# A nanobody against ribosomal protein uS15

The target is bacterial small ribosomal subunit protein uS15.

Target sequence: MYNKEIKEEIIKEYQTKEGDTGSPEVQVALLTYRINYLTEHLKSHKNDHHSRRGLFKMIGKRRNLLNYLSNKDIERYRDLIKRLNIRR

Starting nanobody, numbered sequentially along the chain: EVQLVESGGGVVQPGGSLRLSCAASGFTFSSYWMYWYRQAAGIERELIARINIVLSRDYVDSVKGRFTISRDNSENTMYLQMNSLRAEDTGLYYCAKAKGSYPDSEPDIWGQGTLVTVSS

Here is the predicted structure of the unmutated complex.
């Protein structure tokens, strides 16, 4: 379940500086949690089409952020995908 | 005091299912990679599944598609759902806490283990 406590812990772990809530690292980490949570939910709730549409939107947003980061700073990108265990 | 306590082991027939639990206390559970290891008689412990703080999951090939690792950070509990169990799955199952936040972090805290026996 995604809640305030989990969000704050993810932000704390991935922030690039104190107070960072919007960097690519933070956004990708939050999206990754939500994507992984929703992916498991849909395995047992196959007819939840609202959640399925939300999942596809989040995957697209994460892909765009990762592409942006890889073009801007490849070392930050490489570190992030390693820490999140995201497939290349 | 940092503790991990496994439960849910038992005797089951081939093809059966078990769900293991690992109750955690004494640390910020949601901040760490968590692991399941197993140990068959005469063999060293092997990592079989891991899950990180963003719910990314990895498994060894021998359990892929049959076992599912999960965590509930609100309950400070990790789970291992084991389906389609085979005799070679028999062994002592341990949960473990990663020392750090990277995929290659070694475990630093272990549970006592819970026994799973798969026999006809």
């Amino acid at each position: 379940m995604y809640n305030k406590e989990i969000k704050e812990e993810i932000i704390k772990e991935y922030q690039t500086k104190e107070g960072d809530t919007g960097s690519p690292e933070v956004q990708v980490a939050l999206l990754t949690y939500r994507i992984n949570y929703l992916t498991e939910h849909l395995k047992s709730h196959k007819n939840d089409h609202h959640s399925r549409r939300g999942l596809f939107k989040m995957i697209g947003k994460r892909r765009n952020l990762l592409n942006y980061l890889s073009n801007k700073d490849i070392e930050r990108y490489r570190d992030l995908i390693k820490r999140l265990n995201i497939r290349r | 005091e940092v503790q991990l306590v496994e439960s849910g082991g038992g005797v089951v027939q081939p093809g059966g299912s078990l769900r293991l639990s690992c109750a955690a206390s004494g640390f910020t559970f949601s901040s760490y990679w968590m692991y399941w290891y197993r140990q068959a008689a005469g063999i060293e412990r092997e990592l079989i599944a891991r899950i990180n703080i963003v719910l990314s999951r990895d498994y060894v090939d021998s359990v892929k598609g049959r076992f599912t690792i999960s965590r509930d950070n609100s309950e400070n509990t990790m789970y291992l759902q084991m389906n389609s169990l085979r005799a070679e799955d028999t062994g002592l199952y341990y949960c473990a806490k990663a020392k750090g936040s990277y995929p290659d972090s070694e475990p630093d805290i272990w549970g006592q283990g819970t026994l799973v026996t798969v026999s006809s």

All structures and binding effects here are model predictions, and experiments might show something different.

## CDR3 and CDR2 at the target's C-terminal end

The first mutant is P103→Y in CDR3, and its predicted affinity drops sharply. In the starting design, our parent for now, the proline rests against target K82. With tyrosine there is no reliable pose, so we can only suspect that the ring is too bulky for the site.

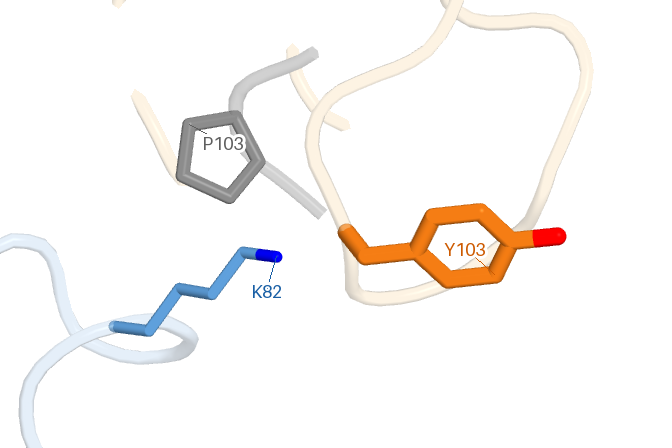
P103→Y is laid onto the parent's pose beside target K82, with the old side chain gray, the new one orange and the target's residues blue. Only one of the repeated predictions is pictured each time, with dashes for its possible hydrogen bonds; only those that persist from model to model count as bonds in the text.

For L55→Q/S56→L in CDR2, the computed effect on binding is strongly unfavorable. The parent's L55 lies against target Y33 and Y37, and S56 hydrogen-bonds to target N85. The mutant cannot be placed with confidence, plausibly because it puts an amide against aromatic rings and a hydrocarbon where a hydroxyl was bonding.

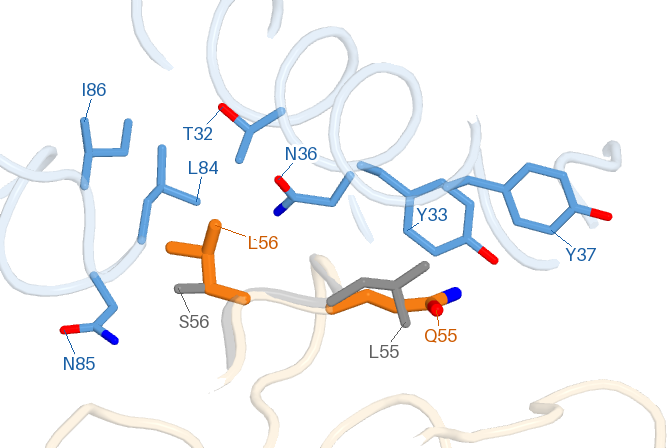
L55→Q/S56→L is laid onto the parent's pose near target Y33, Y37 and N85.

N52→D/D58→S, also in CDR2, severely compromises predicted affinity. N52 hydrogen-bonds to the backbone of target L84, and D58 to target N85. Aspartate lacks the amide's donor group and serine has less reach, so either bond could suffer, but there is no dependable pose to check.

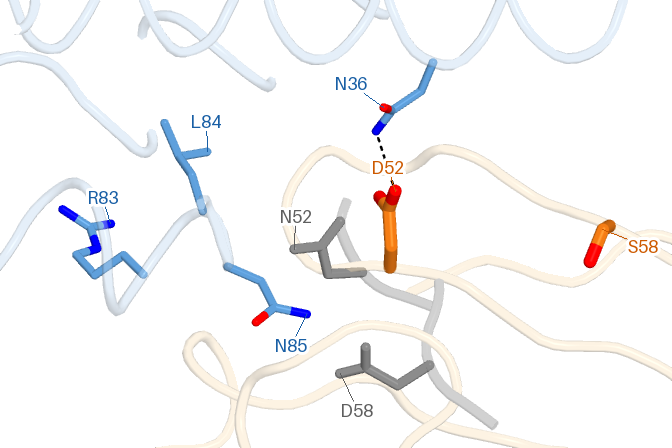
N52→D/D58→S is shown with target L84 and N85.

## CDR1 and the acidic N-terminal helix

Placed in the parent, W33→F/S101→R/D104→N shifts modelled binding unfavorably. In CDR1, W33 leans on target N85, whereas phenylalanine only grazes target R83. In CDR3, S101 hydrogen-bonds to target E13, but arginine ends up near target K12, where the like charges probably repel. N104 gives up a marginal contact with target K82, and binder R57 leaves target E40.

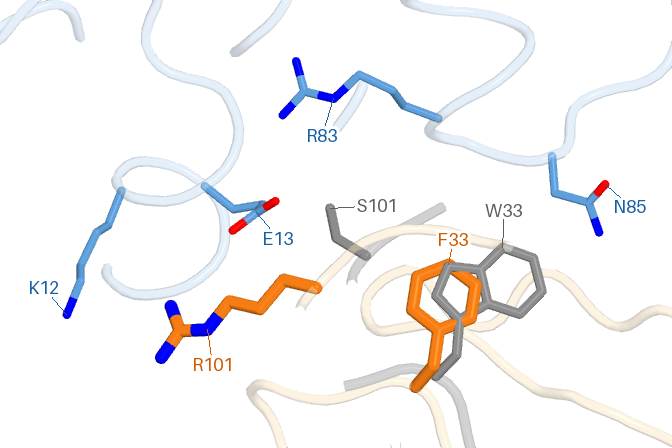
S101→R and W33→F are shown with target K12, E13, R83 and N85.

Predicted affinity for S30→I/I53→L/P103→S goes up. I30 packs against target E9 where serine made a hydrogen bond, and binder S31 now bonds to that glutamate. In CDR2, residue 53 keeps target E13 but trades target Y14 for I10, while S103 lets go of target K82. Better nonpolar packing along this helix may explain the gain, though no single edit can claim it. This mutant becomes the parent.

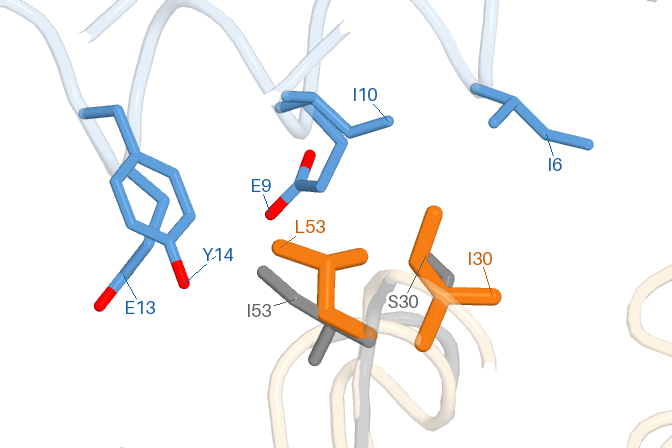
S30→I and I53→L are shown with target E9, I10, E13 and Y14.

## CDR2 and its neighboring loops

The computed effect of S56→F/R57→Y on binding is strongly unfavorable. Phenylalanine still touches target N85 but cannot make serine's hydrogen bond, and binder D58 loses its bond to the same residue. R57 lies against target E40, whereas tyrosine only brushes target E40 and K43. Aromatic rings seem a poor match for this polar edge.

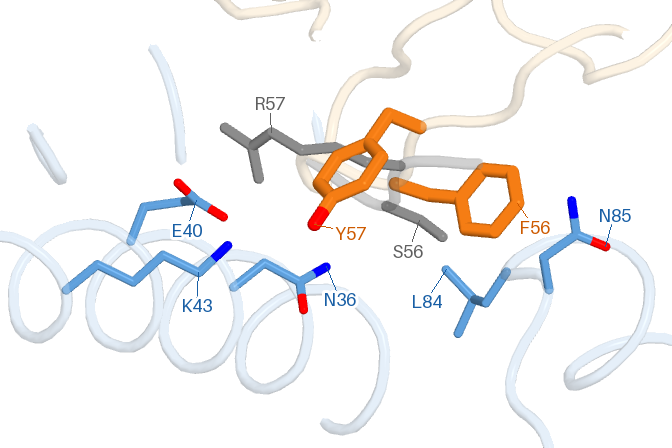
S56→F/R57→Y is shown with target E40, K43 and N85.

L53→I/D104→P/E106→D lowers predicted affinity. Isoleucine returns from target I10 to Y14. Binder S56 moves its hydrogen bond from target N85 to the L84 backbone, and binder L55 picks up target N36. Neither CDR3 position has a lasting contact before or after, so the loss of target I10 is a tempting explanation, although proline could also distort the loop.

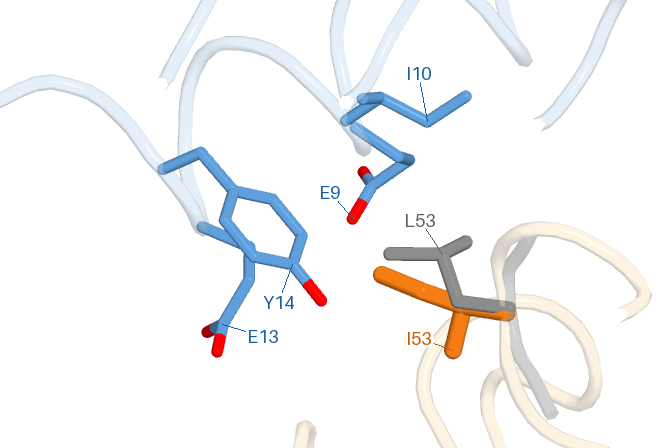
L53→I is shown with target I10, E13 and Y14.

Introduced into the parent, S31→K/L55→M/S103→R shifts modelled binding for the worse. Lysine gives up serine's hydrogen bond to target E9 and scarcely reaches target E13. Methionine keeps target Y33 but loses Y37. R103 gains packing and a hydrogen bond at target N85, apparently too little to compensate.

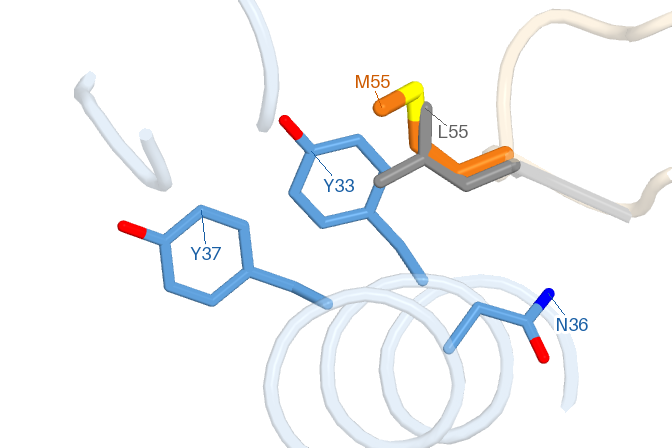
L55→M is shown with target Y33, N36 and Y37.

Predicted affinity for S101→L/D104→K falls steeply. Neither CDR3 residue steadily touches the target in this parent, and the mutant has no trustworthy pose, so the contacts do not explain the result.

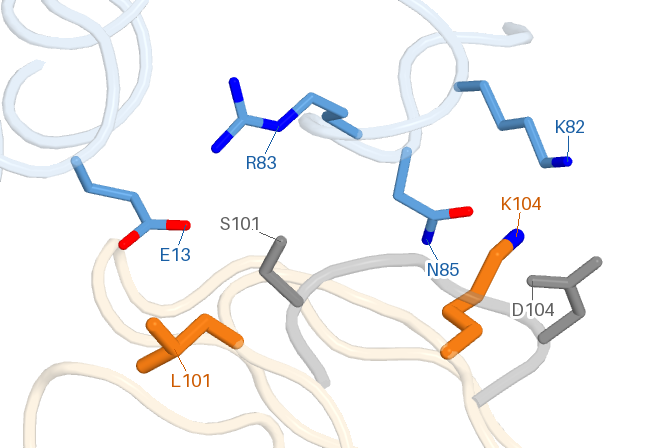
S101→L/D104→K is laid onto the parent's pose near target E13, K82 and R83.

For L55→T alone, the computed effect on binding is unfavorable. The shorter threonine keeps target Y33 and gains a backbone hydrogen bond to target N36, but no longer reaches target Y37. The disturbance spreads: binder S56 and D58 both lose their bonds to target N85, S31 switches from target E9 to E13, and binder W33 and N52 bond to the backbone of target R83. Leucine may therefore help hold the whole interface in register.

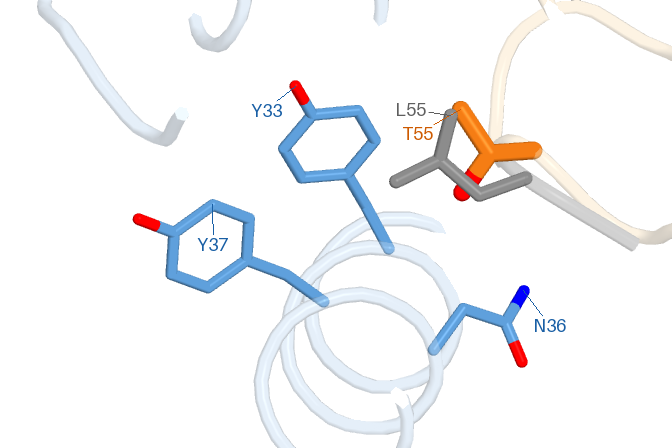
L55→T is shown with target Y33, N36 and Y37.

R50→F/L55→F in CDR2 badly compromises predicted affinity. In the parent, R50 only skims target N85 while L55 spans the two target tyrosines. No convincing pose emerges, so I cannot tell whether a ring fits poorly at 55 or the edit at 50 upsets the loop.

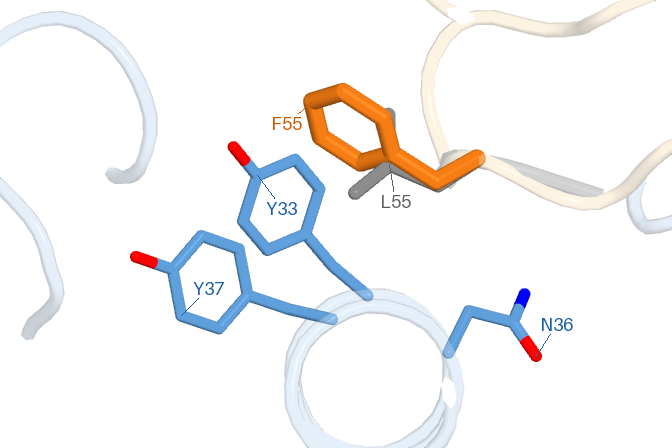
L55→F is laid onto the parent's pose beside target Y33 and Y37.

Putting L53→I/S56→N into the parent weakens modelled binding. Asparagine stays against target N85 and hydrogen-bonds to the target backbone at L84 and N85, which looks reasonable. Isoleucine keeps target E13 but again lacks I10, hinting that leucine's shape matters here, though the edit is not tested alone.

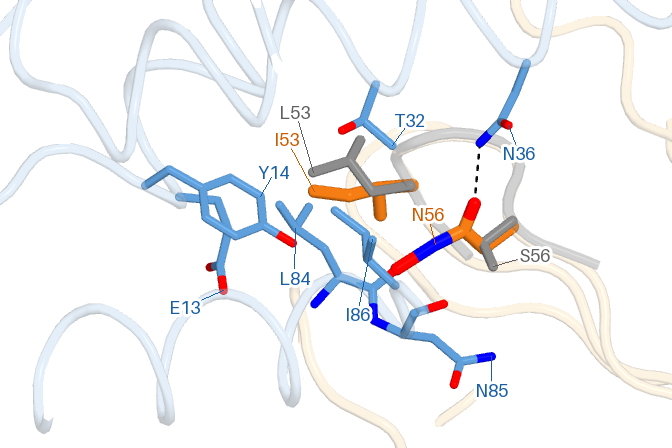
L53→I/S56→N is shown with target E13, L84 and N85.

## The CDR1 side of the interface

Predicted affinity for I30→R/L55→M goes down sharply. The parent's I30 sits on target E9, and L55 on target Y33 and Y37. Arginine might seem a natural partner for the glutamate, but the mutant yields no reliable pose, leaving the cause open.

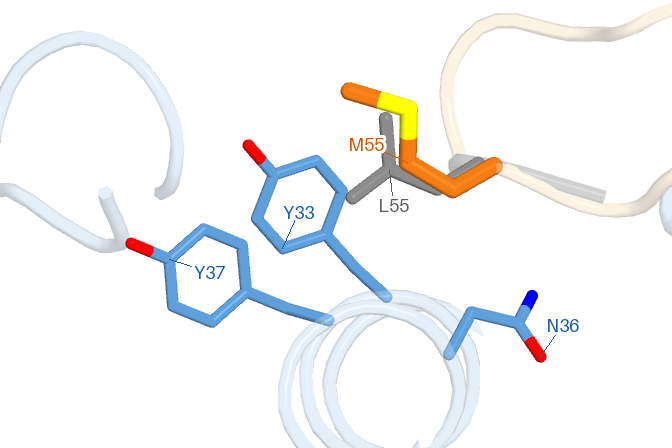
L55→M is shown beside target Y33, N36 and Y37.

The computed effect of Y32→S/W33→Q on binding is strongly favorable. Neither new residue makes a lasting contact, and tryptophan's packing on target N85 is gone. The gains appear in CDR2, where V54 reaches target I10 and the L55 backbone hydrogen-bonds to target N36. Binder S56 moves its bond from target N85 to the L84 backbone, and binder S31 releases target E9. My inference is that less bulk in CDR1 lets CDR2 seat better. Both edits pass into the new parent.

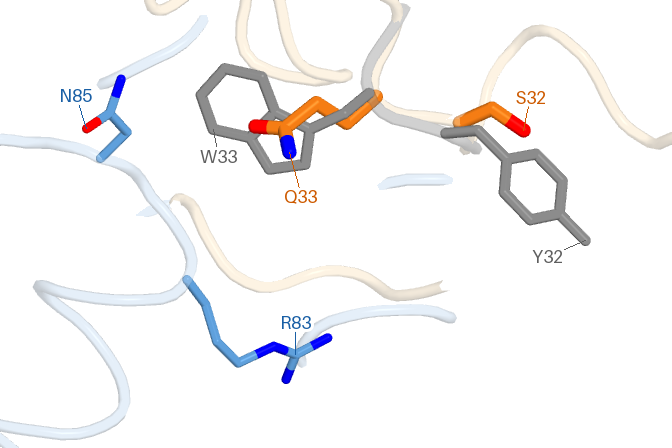
Y32→S/W33→Q is shown with target R83 and N85.

## The central helix and the C-terminal loop

N52→K/L55→M/R57→Q greatly reduces predicted affinity, and the nanobody adopts a different pose. Residue 52 exchanges its hydrogen bond to the backbone of target L84 for a salt bridge with target E13. M55 leaves target Y33, N36 and Y37 for a glancing contact with R83, and Q57 loses target E40. The new salt bridge seems a poor trade for those CDR2 contacts.

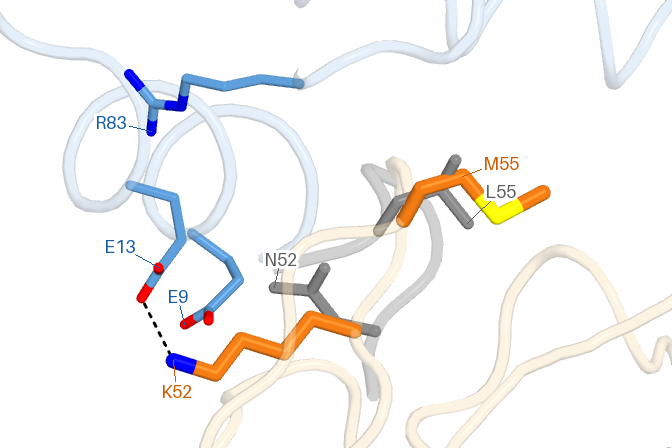
N52→K and L55→M are shown near target E9, E13 and R83, with the parent laid onto the new pose.

S103→P, placed in the parent, shifts modelled binding favorably. By now serine hydrogen-bonds to the backbone of target K82 and touches target N85. The restored proline gives up that bonding and packs against both residues. Its compact ring probably suits the site and may stiffen CDR3, and this mutant becomes the parent.

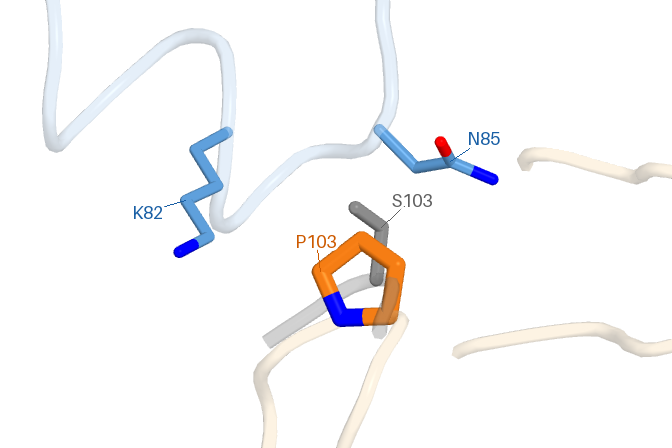
S103→P is shown with target K82 and N85.

Predicted affinity for L55→Q drops steeply. Glutamine keeps target Y33 but loses the packing on target N36 and Y37, along with the backbone hydrogen bond to N36. Binder S56 also comes away from target N85. As a lone edit, this is good evidence that a polar amide cannot stand in for leucine against the tyrosines.

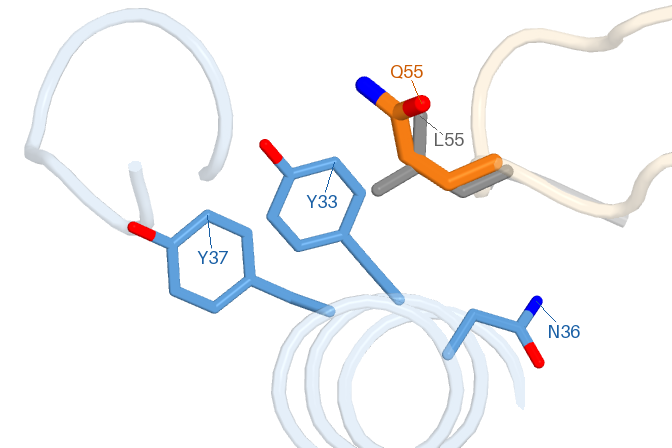
L55→Q is shown with target Y33, N36 and Y37.

## The interface as a whole

The best design carries S30→I/Y32→S/W33→Q/I53→L, with the original proline back at 103. It is predicted to bind far better than the start, through a confidently modelled interface.

Its sequence is: EVQLVESGGGVVQPGGSLRLSCAASGFTFISSQMYWYRQAAGIERELIARINLVLSRDYVDSVKGRFTISRDNSENTMYLQMNSLRAEDTGLYYCAKAKGSYPDSEPDIWGQGTLVTVSS

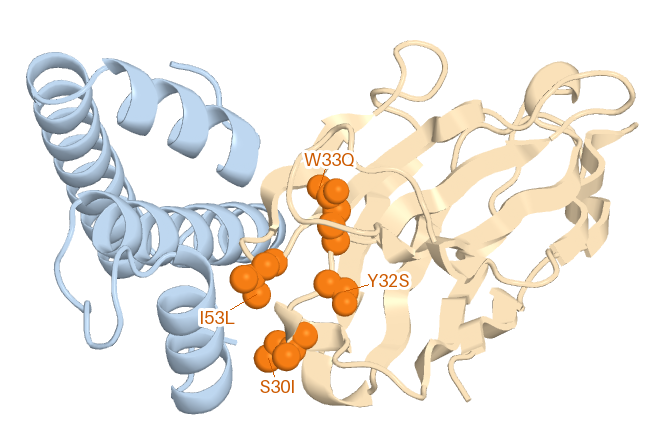
The final complex has the target in pale blue and the binder in pale orange, with side chains that differ from the start as orange spheres.

The predictions favor an aliphatic core in CDR2: L53 on target I10 and E13, V54 among target I10, A29, T32, Y33 and L84, and L55 across target Y33, N36 and Y37. The case for leucine at 55 is the firmest, since threonine and glutamine each lower predicted affinity alone, and no combination containing methionine or phenylalanine there helps. V54 is never varied, so its role rests on contacts only.

Around that core, they favor compact polar residues. Binder N52 and S56 hydrogen-bond to the backbone of target L84, while S56 and the backbone at 54 and 55 bond to target N36. At the edges, I30 covers target E5, I6 and E9, and R57 lies on target E40. CDR3 supplies the aromatic Y102 against target D79, K82 and R83, proline at 103 against target K82 and N85, and the acidic D104 in a salt bridge with target K82.

The predictions also prefer the smaller, polar pair at binder 32 and 33 to the original aromatics. They disfavor tyrosine at 103 and, on the evidence of combined edits only, bulky hydrophobic residues at 56 and added positive charge at 30, 31, 52, 101, 103 or 104, however inviting the target's glutamates look.